Interviewer: What surface of the target does the binder cover?

Designer: A patch of helices and neighbouring loops, mixing polar and greasy side chains, on the C-terminal domain of a NifU-type FeS cluster assembly protein from Halobacteriaceae. The binder, a 94-residue miniprotein, lays its first two helices across it. Every structure and binding outcome here is a computer prediction, not a measurement.

Interviewer: The target sequence is MSADNSERPTGDVDPERDLTERVETFLARNFPQIQLHGGTAGVEGVDAESGEVWLALGGACSGCGISPMTVGAIQSRLPQEVPEISTVHVDAGGTGGHF

The starting binder, our first template, is SNSLAAFLASFYKDFRDIKKVLEAEEDEEEILEKFKFFALNFVEVAGDKMSAEEMERLLLDVIENELSKIFSEDLVEKFRKIVKEVIEEWKKKQ

In silico complex, binder last:
């Protein structure tokens, strides 16, 4: 049993890897302040067929670096900039919850 | 309401963070782009909480009270133009 289905070494773009890279680019361009707090903005997962993405937004001080306005802006703007994405789930850490 | 006050606190926290990013940047085009994204992010969330005029006033207030003390008047005028563009484009989408 192998991870062959998660990699396509020949010819084709892996849709979930493509979407992940586009989401990461969006976050880096649009929210540079996340890095200011020693924070991370990472894609935990993507479902290209449903258009769902799961984001982990964290800081060196758990829960203190990412504002509700930032979370809301990501959830509103990401589908506008990456149209394949319809639903953005955010785990901002610190509070132990998901949005 | 309490909800609006909490939102405004979030706005000023995010502005304070963006201000530090802008202060560290030397490239004028990057400064303008990062400010534009801050303004775009703000109106996308604020638009169901306040009027376009209130959003514009908040954005202009941080330019006049904070950014004007750091950046040249030429750049400050470009920030003001960005605010006008962002608000106008938001209104068109309504």
């Amino acid at each position: 049993m192998s991870a062959d289905n998660s990699e396509r070494p020949t010819g084709d773009v892996d849709p979930e890897r493509d979407l992940t890279e586009r989401v990461e680019t969006f976050l880096a361009r649009n929210f540079p302040q996340i890095q200011l707090h020693g924070g991370t903005a990472g894609v935990e997962g993507v479902d290209a067929e449903s258009g769902e993405v799961w984001l982990a937004l964290g800081g060196a001080c758990s829960g203190c670096g990412i504002s509700p306005m930032t979370v809301g802006a990501i959830q509103s703007r990401l589908p506008q900039e990456v149209p394949e994405i319809s639903t953005v789930h955010v785990d901002a850490g610190g509070t132990g919850g998901h949005f | 309401s309490n909800s609006l006050a909490a939102f405004l606190a979030s706005f000023y926290k995010d502005f304070r963070d963006i201000k530090k990013v802008l202060e560290a940047e030397e490239d004028e085009e990057e400064i303008l782009e990062k400010f534009k994204f801050f303004a775009l992010n703000f109106v996308e969330v604020a638009g169901d909480k306040m009027s376009a005029e209130e959003m514009e006033r908040l954005l202009l207030d941080v330019i006049e009270n904070e950014l004007s003390k750091i950046f040249s008047e030429d750049l400050v005028e470009k920030f003001r133009k960005i605010v006008k563009e962002v608000i106008e484009e938001w209104k068109k989408k309504q």

Where does the binder's Phe37Leu variant stand relative to that template?

Designer: Level with it in predicted binding, so the template stays. Leucine in helix 2 rests against target Arg29 and Asn30 just as phenylalanine does, which suggests the aromatic ring is dispensable.

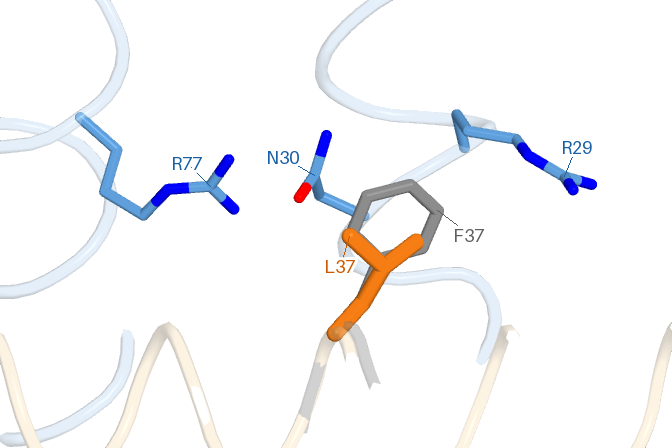
Phe37Leu beside target Arg29, Asn30 and Arg77, with the old side chain gray, the new one orange and target residues blue. In every panel, a dashed line is a polar contact in that particular model; the text follows the consensus of the predictions, so the two can differ.

Interviewer: Does Lys13Phe with Glu44Leu compromise recognition of the target?

Designer: Yes, predicted recognition is badly compromised, and no reliable binding arrangement emerges. Lys13 in helix 1 only grazes the target, whereas Glu44 in helix 2 hydrogen-bonds to target Ser76 and Gln80. Leucine cannot make those bonds, a plausible cause, though the two mutations are not separated.

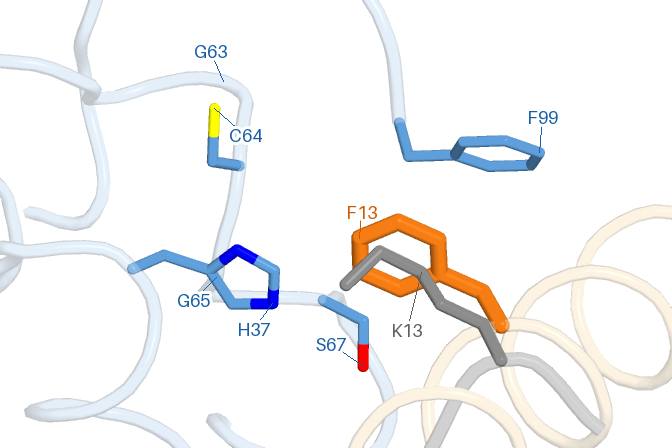
Lys13Phe near target His37, Cys64, Gly65 and Ser67.

Interviewer: Any binding benefit from Leu40Ile?

Designer: Yes, a predicted benefit, and it becomes the template. Both side chains lie against target Arg77. Isoleucine branches closer to the backbone and may seat helix 2 differently, since the binder's Glu44 picks up packing against target Ser76, and its Val45 against Met69.

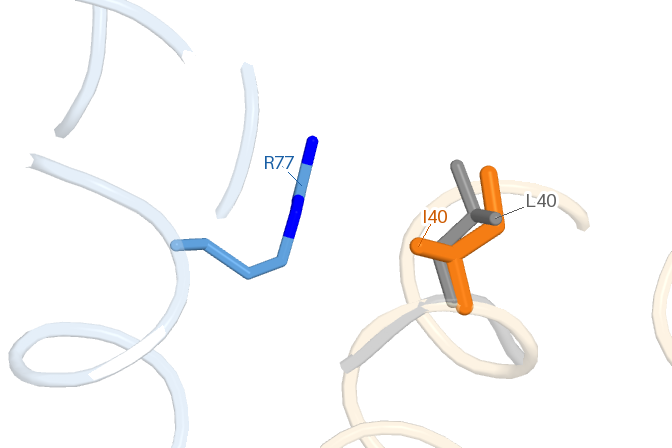
Leu40Ile beside target Arg77.

Interviewer: Is Asp17Phe an improvement over that template?

Designer: No, it's predicted to be a long step backward. Asp17 in helix 1 touches target Gln33 and Leu36 and hydrogen-bonds to His37. The ring reaches Gly65 but gives up Leu36 and that bond, while binder Lys13 loses a hydrogen bond to the Gly65 backbone. This spot seems to prefer something small and polar.

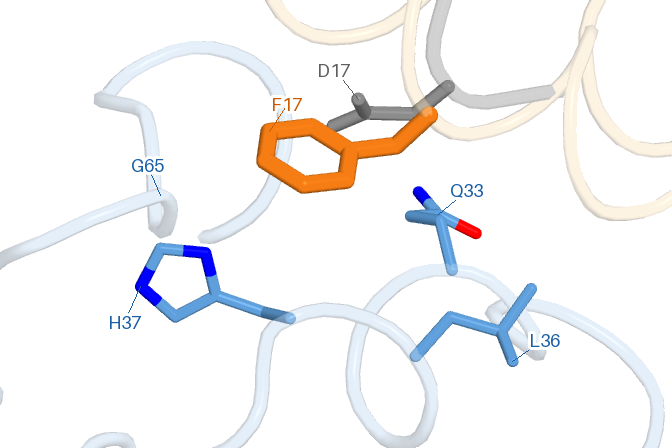
Asp17Phe among target Gln33, Leu36, His37 and Gly65.

Interviewer: Is Asp14Lys with Val21Leu an upgrade?

Designer: No, a severe predicted downgrade, with no dependable placement on the target. In helix 1, Asp14 hydrogen-bonds to target Ser67 and Thr70, and Val21 fits against Pro32, Gln33 and Leu36. Lysine cannot accept bonds from those hydroxyls, and leucine may crowd its neighbours. Either could be responsible.

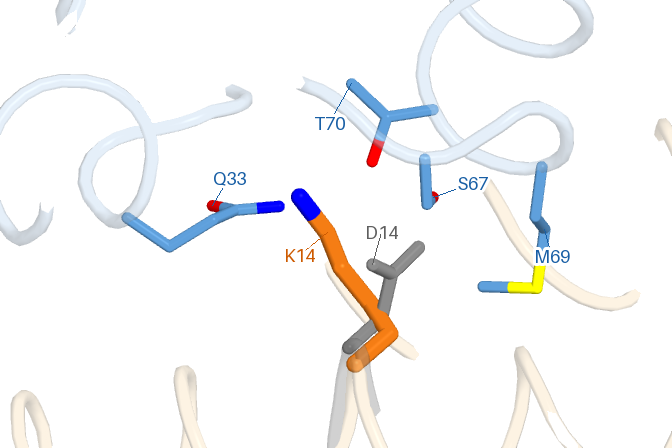
Asp14Lys, overlaid on the earlier design's pose, near target Gln33, Ser67, Met69 and Thr70.

Interviewer: Is the interaction likely to be reinforced by Glu30His?

Designer: No, it's likely left as is, and the template stands. Glu30 in helix 2 forms a salt bridge with target Arg29, while histidine makes no lasting contact. That bridge apparently adds little, as is common for charge pairs exposed to water.

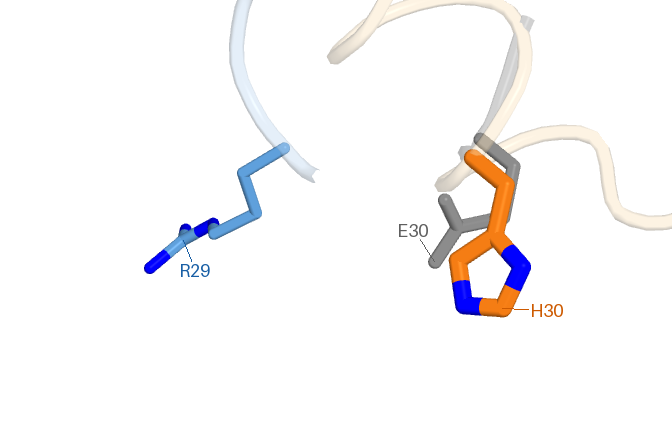
Glu30His near target Arg29.

Interviewer: Where does Lys20Glu with Phe37Ile stand?

Designer: Ahead in the predictions, so both enter the template. Glu20 in helix 1 keeps lysine's contact with target Leu36 and adds a hydrogen bond to His37. Ile37 keeps target Asn30 but lets go of Arg29, and smaller contacts shift elsewhere. The new bond is an appealing explanation, but neither mutation can claim the gain alone.

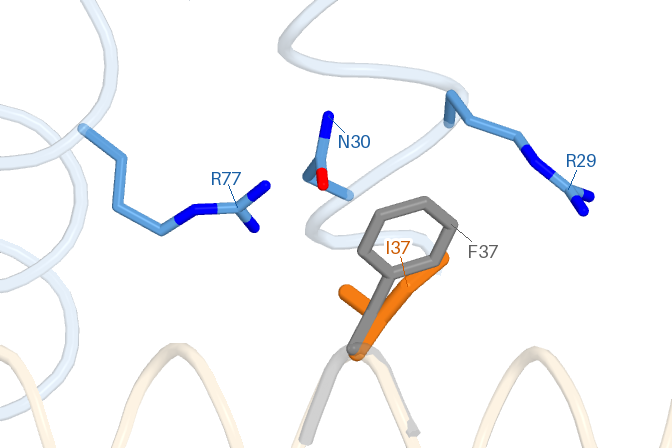
Phe37Ile near target Arg29, Asn30 and Arg77.

Interviewer: Does Glu44Lys compromise recognition?

Designer: Yes, the modelled loss is large. Lysine still hydrogen-bonds to target Gln80, but merely touches Ser76, where glutamate makes a bond. It also puts a positive charge against target Arg77, so repulsion probably adds to the cost.

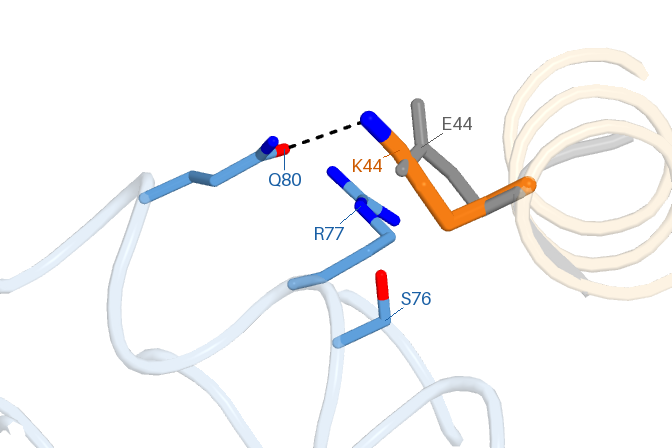
Glu44Lys beside target Ser76, Arg77 and Gln80.

Interviewer: Any benefit from Glu73Lys?

Designer: No predicted benefit, no harm, and it isn't kept. This position in binder helix 4 has no sustained contact with the target with either charge.

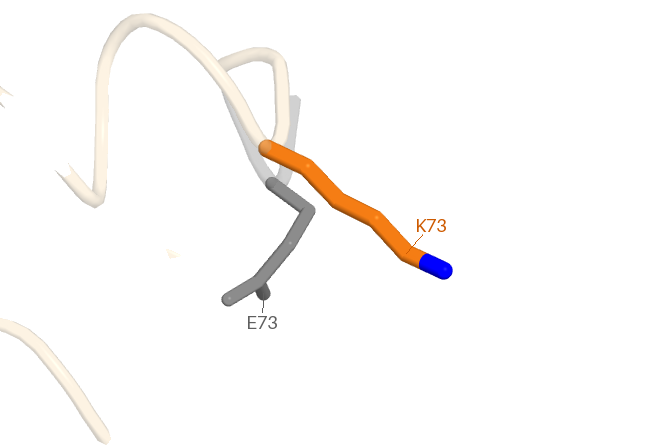
Glu73Lys, with no target residue close enough to draw.

Interviewer: Is Asp27Lys an improvement?

Designer: No, it's computed to be on par, so the template is unchanged. Neither side chain engages the target from this binder loop. Binder Glu44 gains some packing on target Ser76, to no evident effect.

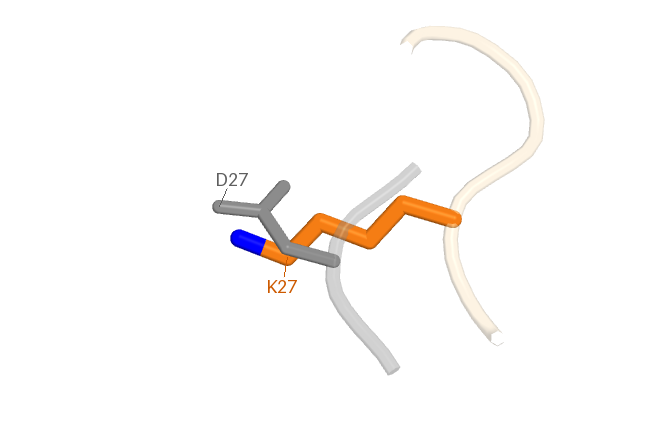
Asp27Lys, with no target residue within drawing range.

Interviewer: Is Ile18Val with Glu20Ala an upgrade?

Designer: No, a predicted downgrade. Valine in helix 1 still meets target Gln33, as isoleucine does. Alanine, though, hardly reaches Leu36 and cannot bond to His37. That is the more visible loss, but trimming residue 18 may contribute.

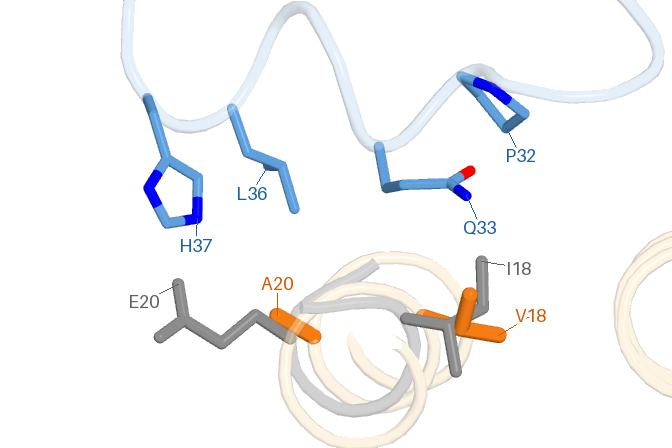
Glu20Ala and Ile18Val near target Pro32, Gln33, Leu36 and His37.

Interviewer: Is the interaction likely to be reinforced by Asp14Gln with Ile18Val?

Designer: No, it's likely undermined, and heavily. Gln14 keeps the contact with target Met69 and the bond to Thr70, but loses the bond to Ser67. Val18 again touches Gln33. A short carboxylate may be what bridges both hydroxyls, though the accompanying valine prevents a clean verdict.

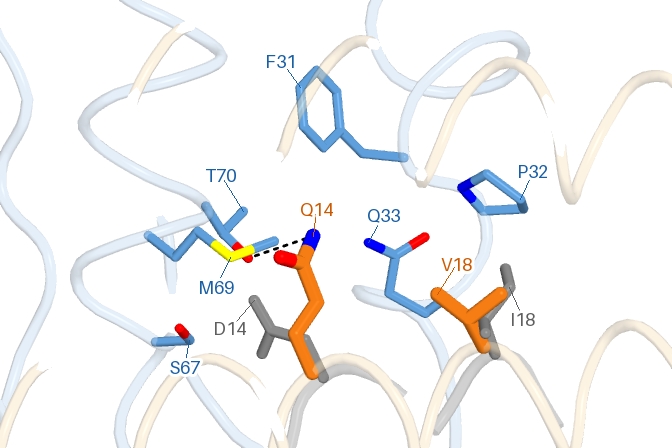
Asp14Gln and Ile18Val near target Gln33, Ser67, Met69 and Thr70.

Interviewer: Where does Glu20Lys with Lys93Tyr stand?

Designer: Far behind in predicted binding, and the binder docks differently. Residue 20 loses its hold on target Leu36 and His37. Residue 93 in helix 4 goes from brushing target Gln80 to lying against Pro68. The starting design holds its pose with Lys20, so that reversal alone may not explain the shift.

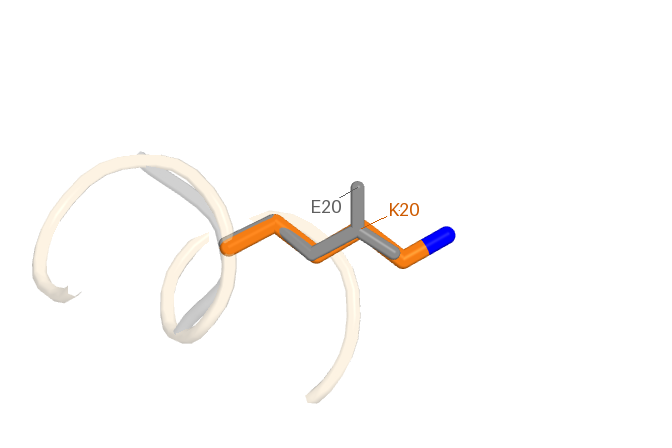
Glu20Lys, with the old binder overlaid on the new pose and no target residue close enough to draw.

Interviewer: Does Glu20Trp compromise recognition?

Designer: Yes, predicted recognition suffers. Tryptophan retains the contact with target Leu36 but not the hydrogen bond to His37. This mutation comes alone, so it is better evidence that glutamate's polar tip matters and that bulk is no substitute.

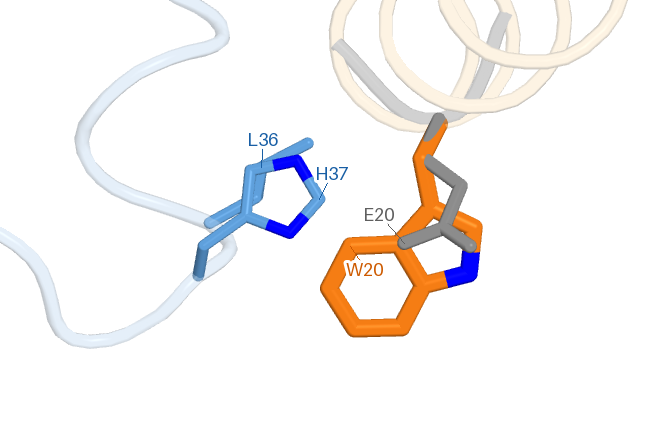
Glu20Trp beside target Leu36 and His37.

Interviewer: Any benefit from Ile18Trp with Glu33Asp?

Designer: Yes, a predicted benefit, and the template takes both. Where isoleucine touches only target Gln33, tryptophan spreads over Asn30, Pro32 and Gln33 and hydrogen-bonds to the last. In helix 2, the shorter Asp33 drops a salt bridge to target Arg29. Binder Val21 and Phe38 also lose contact with Leu36 and Met69, respectively.

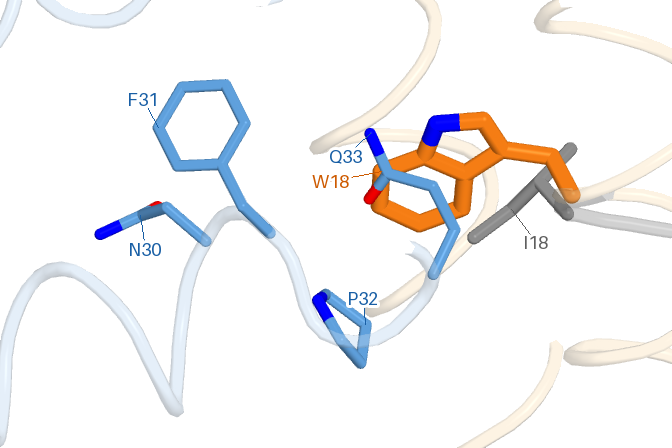
Ile18Trp beside target Asn30, Phe31, Pro32 and Gln33.

Interviewer: Is Trp18Ile an improvement over this template?

Designer: No, it's a predicted step backward. Isoleucine retreats to target Gln33 alone, without the hydrogen bond, and the return of the binder's Val21 and Phe38 contacts doesn't compensate. Because Asp33 stays in place, this comparison isolates tryptophan's contribution.

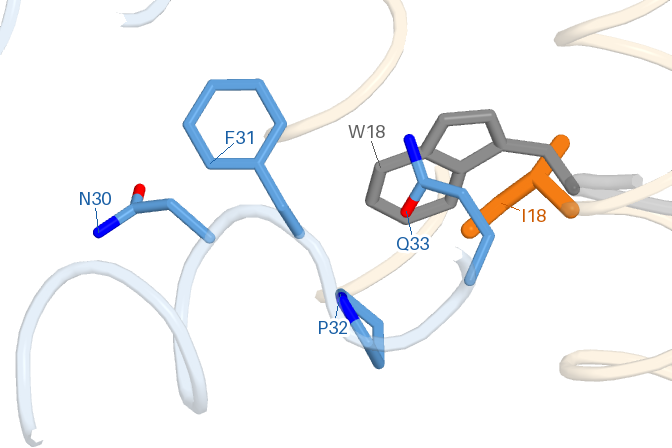
Trp18Ile beside target Asn30, Phe31, Pro32 and Gln33.

Interviewer: Is Lys34Ser with Glu44Phe an upgrade?

Designer: No, a steep downgrade in the predictions. Ser34 in helix 2 gives up only a glancing contact with target Pro32. Phe44 covers target Ser76, Arg77 and Gln80 but bonds to none, and binder Trp18 loses its bond to Gln33. The mutations aren't separated, but the result fits the other replacements of Glu44.

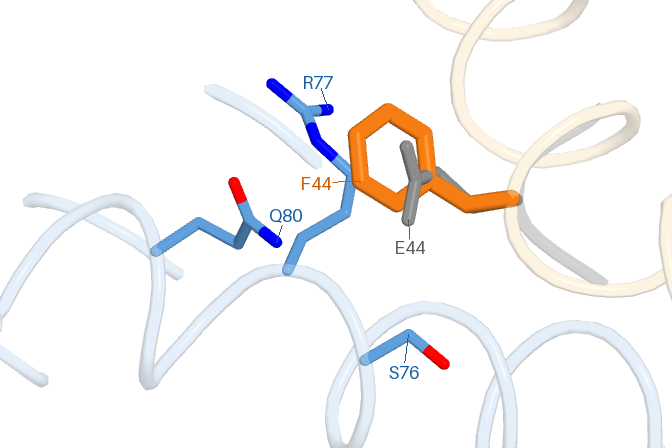
Glu44Phe against target Ser76, Arg77 and Gln80.

Interviewer: Is the interaction likely to be reinforced by Lys13Glu with Ile37Asn?

Designer: No, it's likely to be greatly undermined. Asn37 adds hydrogen bonds to target Asn30 and Arg77, yet Glu13 forfeits lysine's bond to the Gly65 backbone, and binder Trp18 loses its bond to Gln33. Either mutation could be at fault. New hydrogen bonds don't guarantee a gain, since polar groups must shed water to form them.

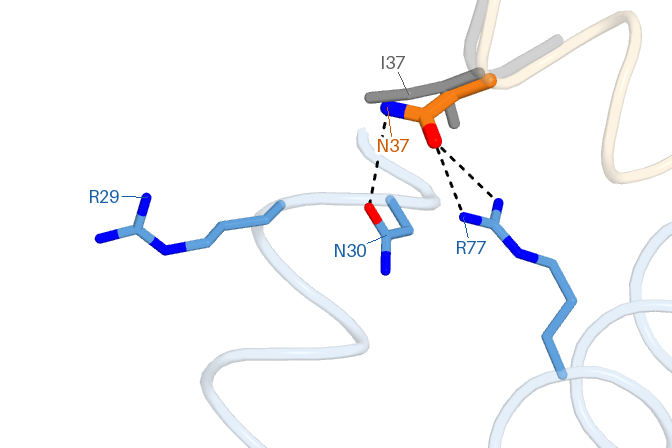
Ile37Asn near target Arg29, Asn30 and Arg77.

Interviewer: Where does Trp18Met stand?

Designer: Far behind the template in predicted binding. Methionine touches only target Pro32, abandoning Asn30 and Gln33, and small packing gains elsewhere don't rescue it. A flexible chain seems a poor replacement for a broad, rigid ring with a hydrogen-bond donor.

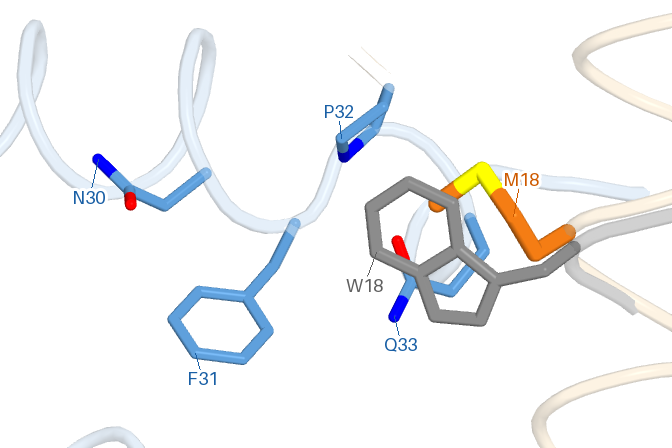
Trp18Met beside target Asn30, Phe31, Pro32 and Gln33.

Interviewer: Which design comes out best overall?

Designer: The one carrying Ile18Trp, Lys20Glu, Glu33Asp, Phe37Ile and Leu40Ile. It is predicted to bind far better than the start, with a confidently modelled interface.

Its sequence is SNSLAAFLASFYKDFRDWKEVLEAEEDEEEILDKFKIFAINFVEVAGDKMSAEEMERLLLDVIENELSKIFSEDLVEKFRKIVKEVIEEWKKKQ

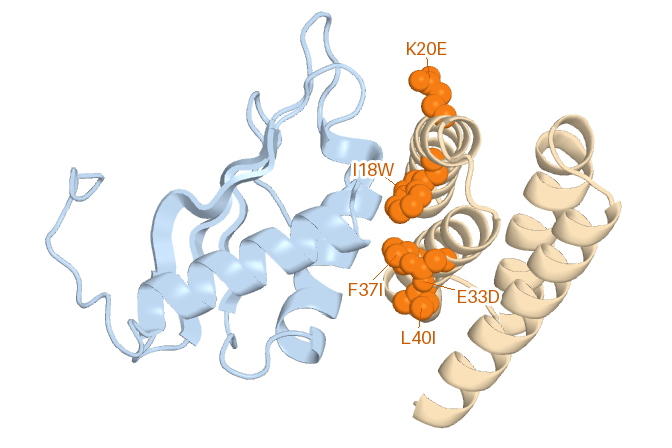
The final complex, with the target pale blue, the binder pale orange and side chains that differ from the start as orange spheres.

Interviewer: What does this target want from a binder?

Designer: Along helix 1, the predictions favor tryptophan at 18 over target Asn30, Pro32 and Gln33, a small polar residue such as aspartate at 17, and glutamate at 20 reaching His37. They also support keeping Asp14 against target Ser67 and Thr70, and Lys13 by the Gly65 backbone, though that evidence comes from paired mutations.

Along helix 2, they favor isoleucine at 40 against target Arg77 and glutamate at 44 bonding to Ser76 and Gln80, while several hydrophobic side chains serve at 37. Binder Phe7, Phe11, Phe42 and Val45 gather around target Met69, and binder Asn41 bonds to Arg77 and the Asn30 backbone, but none of these is varied.

The predictions discourage a positive charge at 44, smaller side chains at 18, and trading the carboxylates at 17, 20 or 44 for hydrophobic bulk. Salt bridges to target Arg29 look dispensable, and charge reversals away from the interface offer no predicted gain.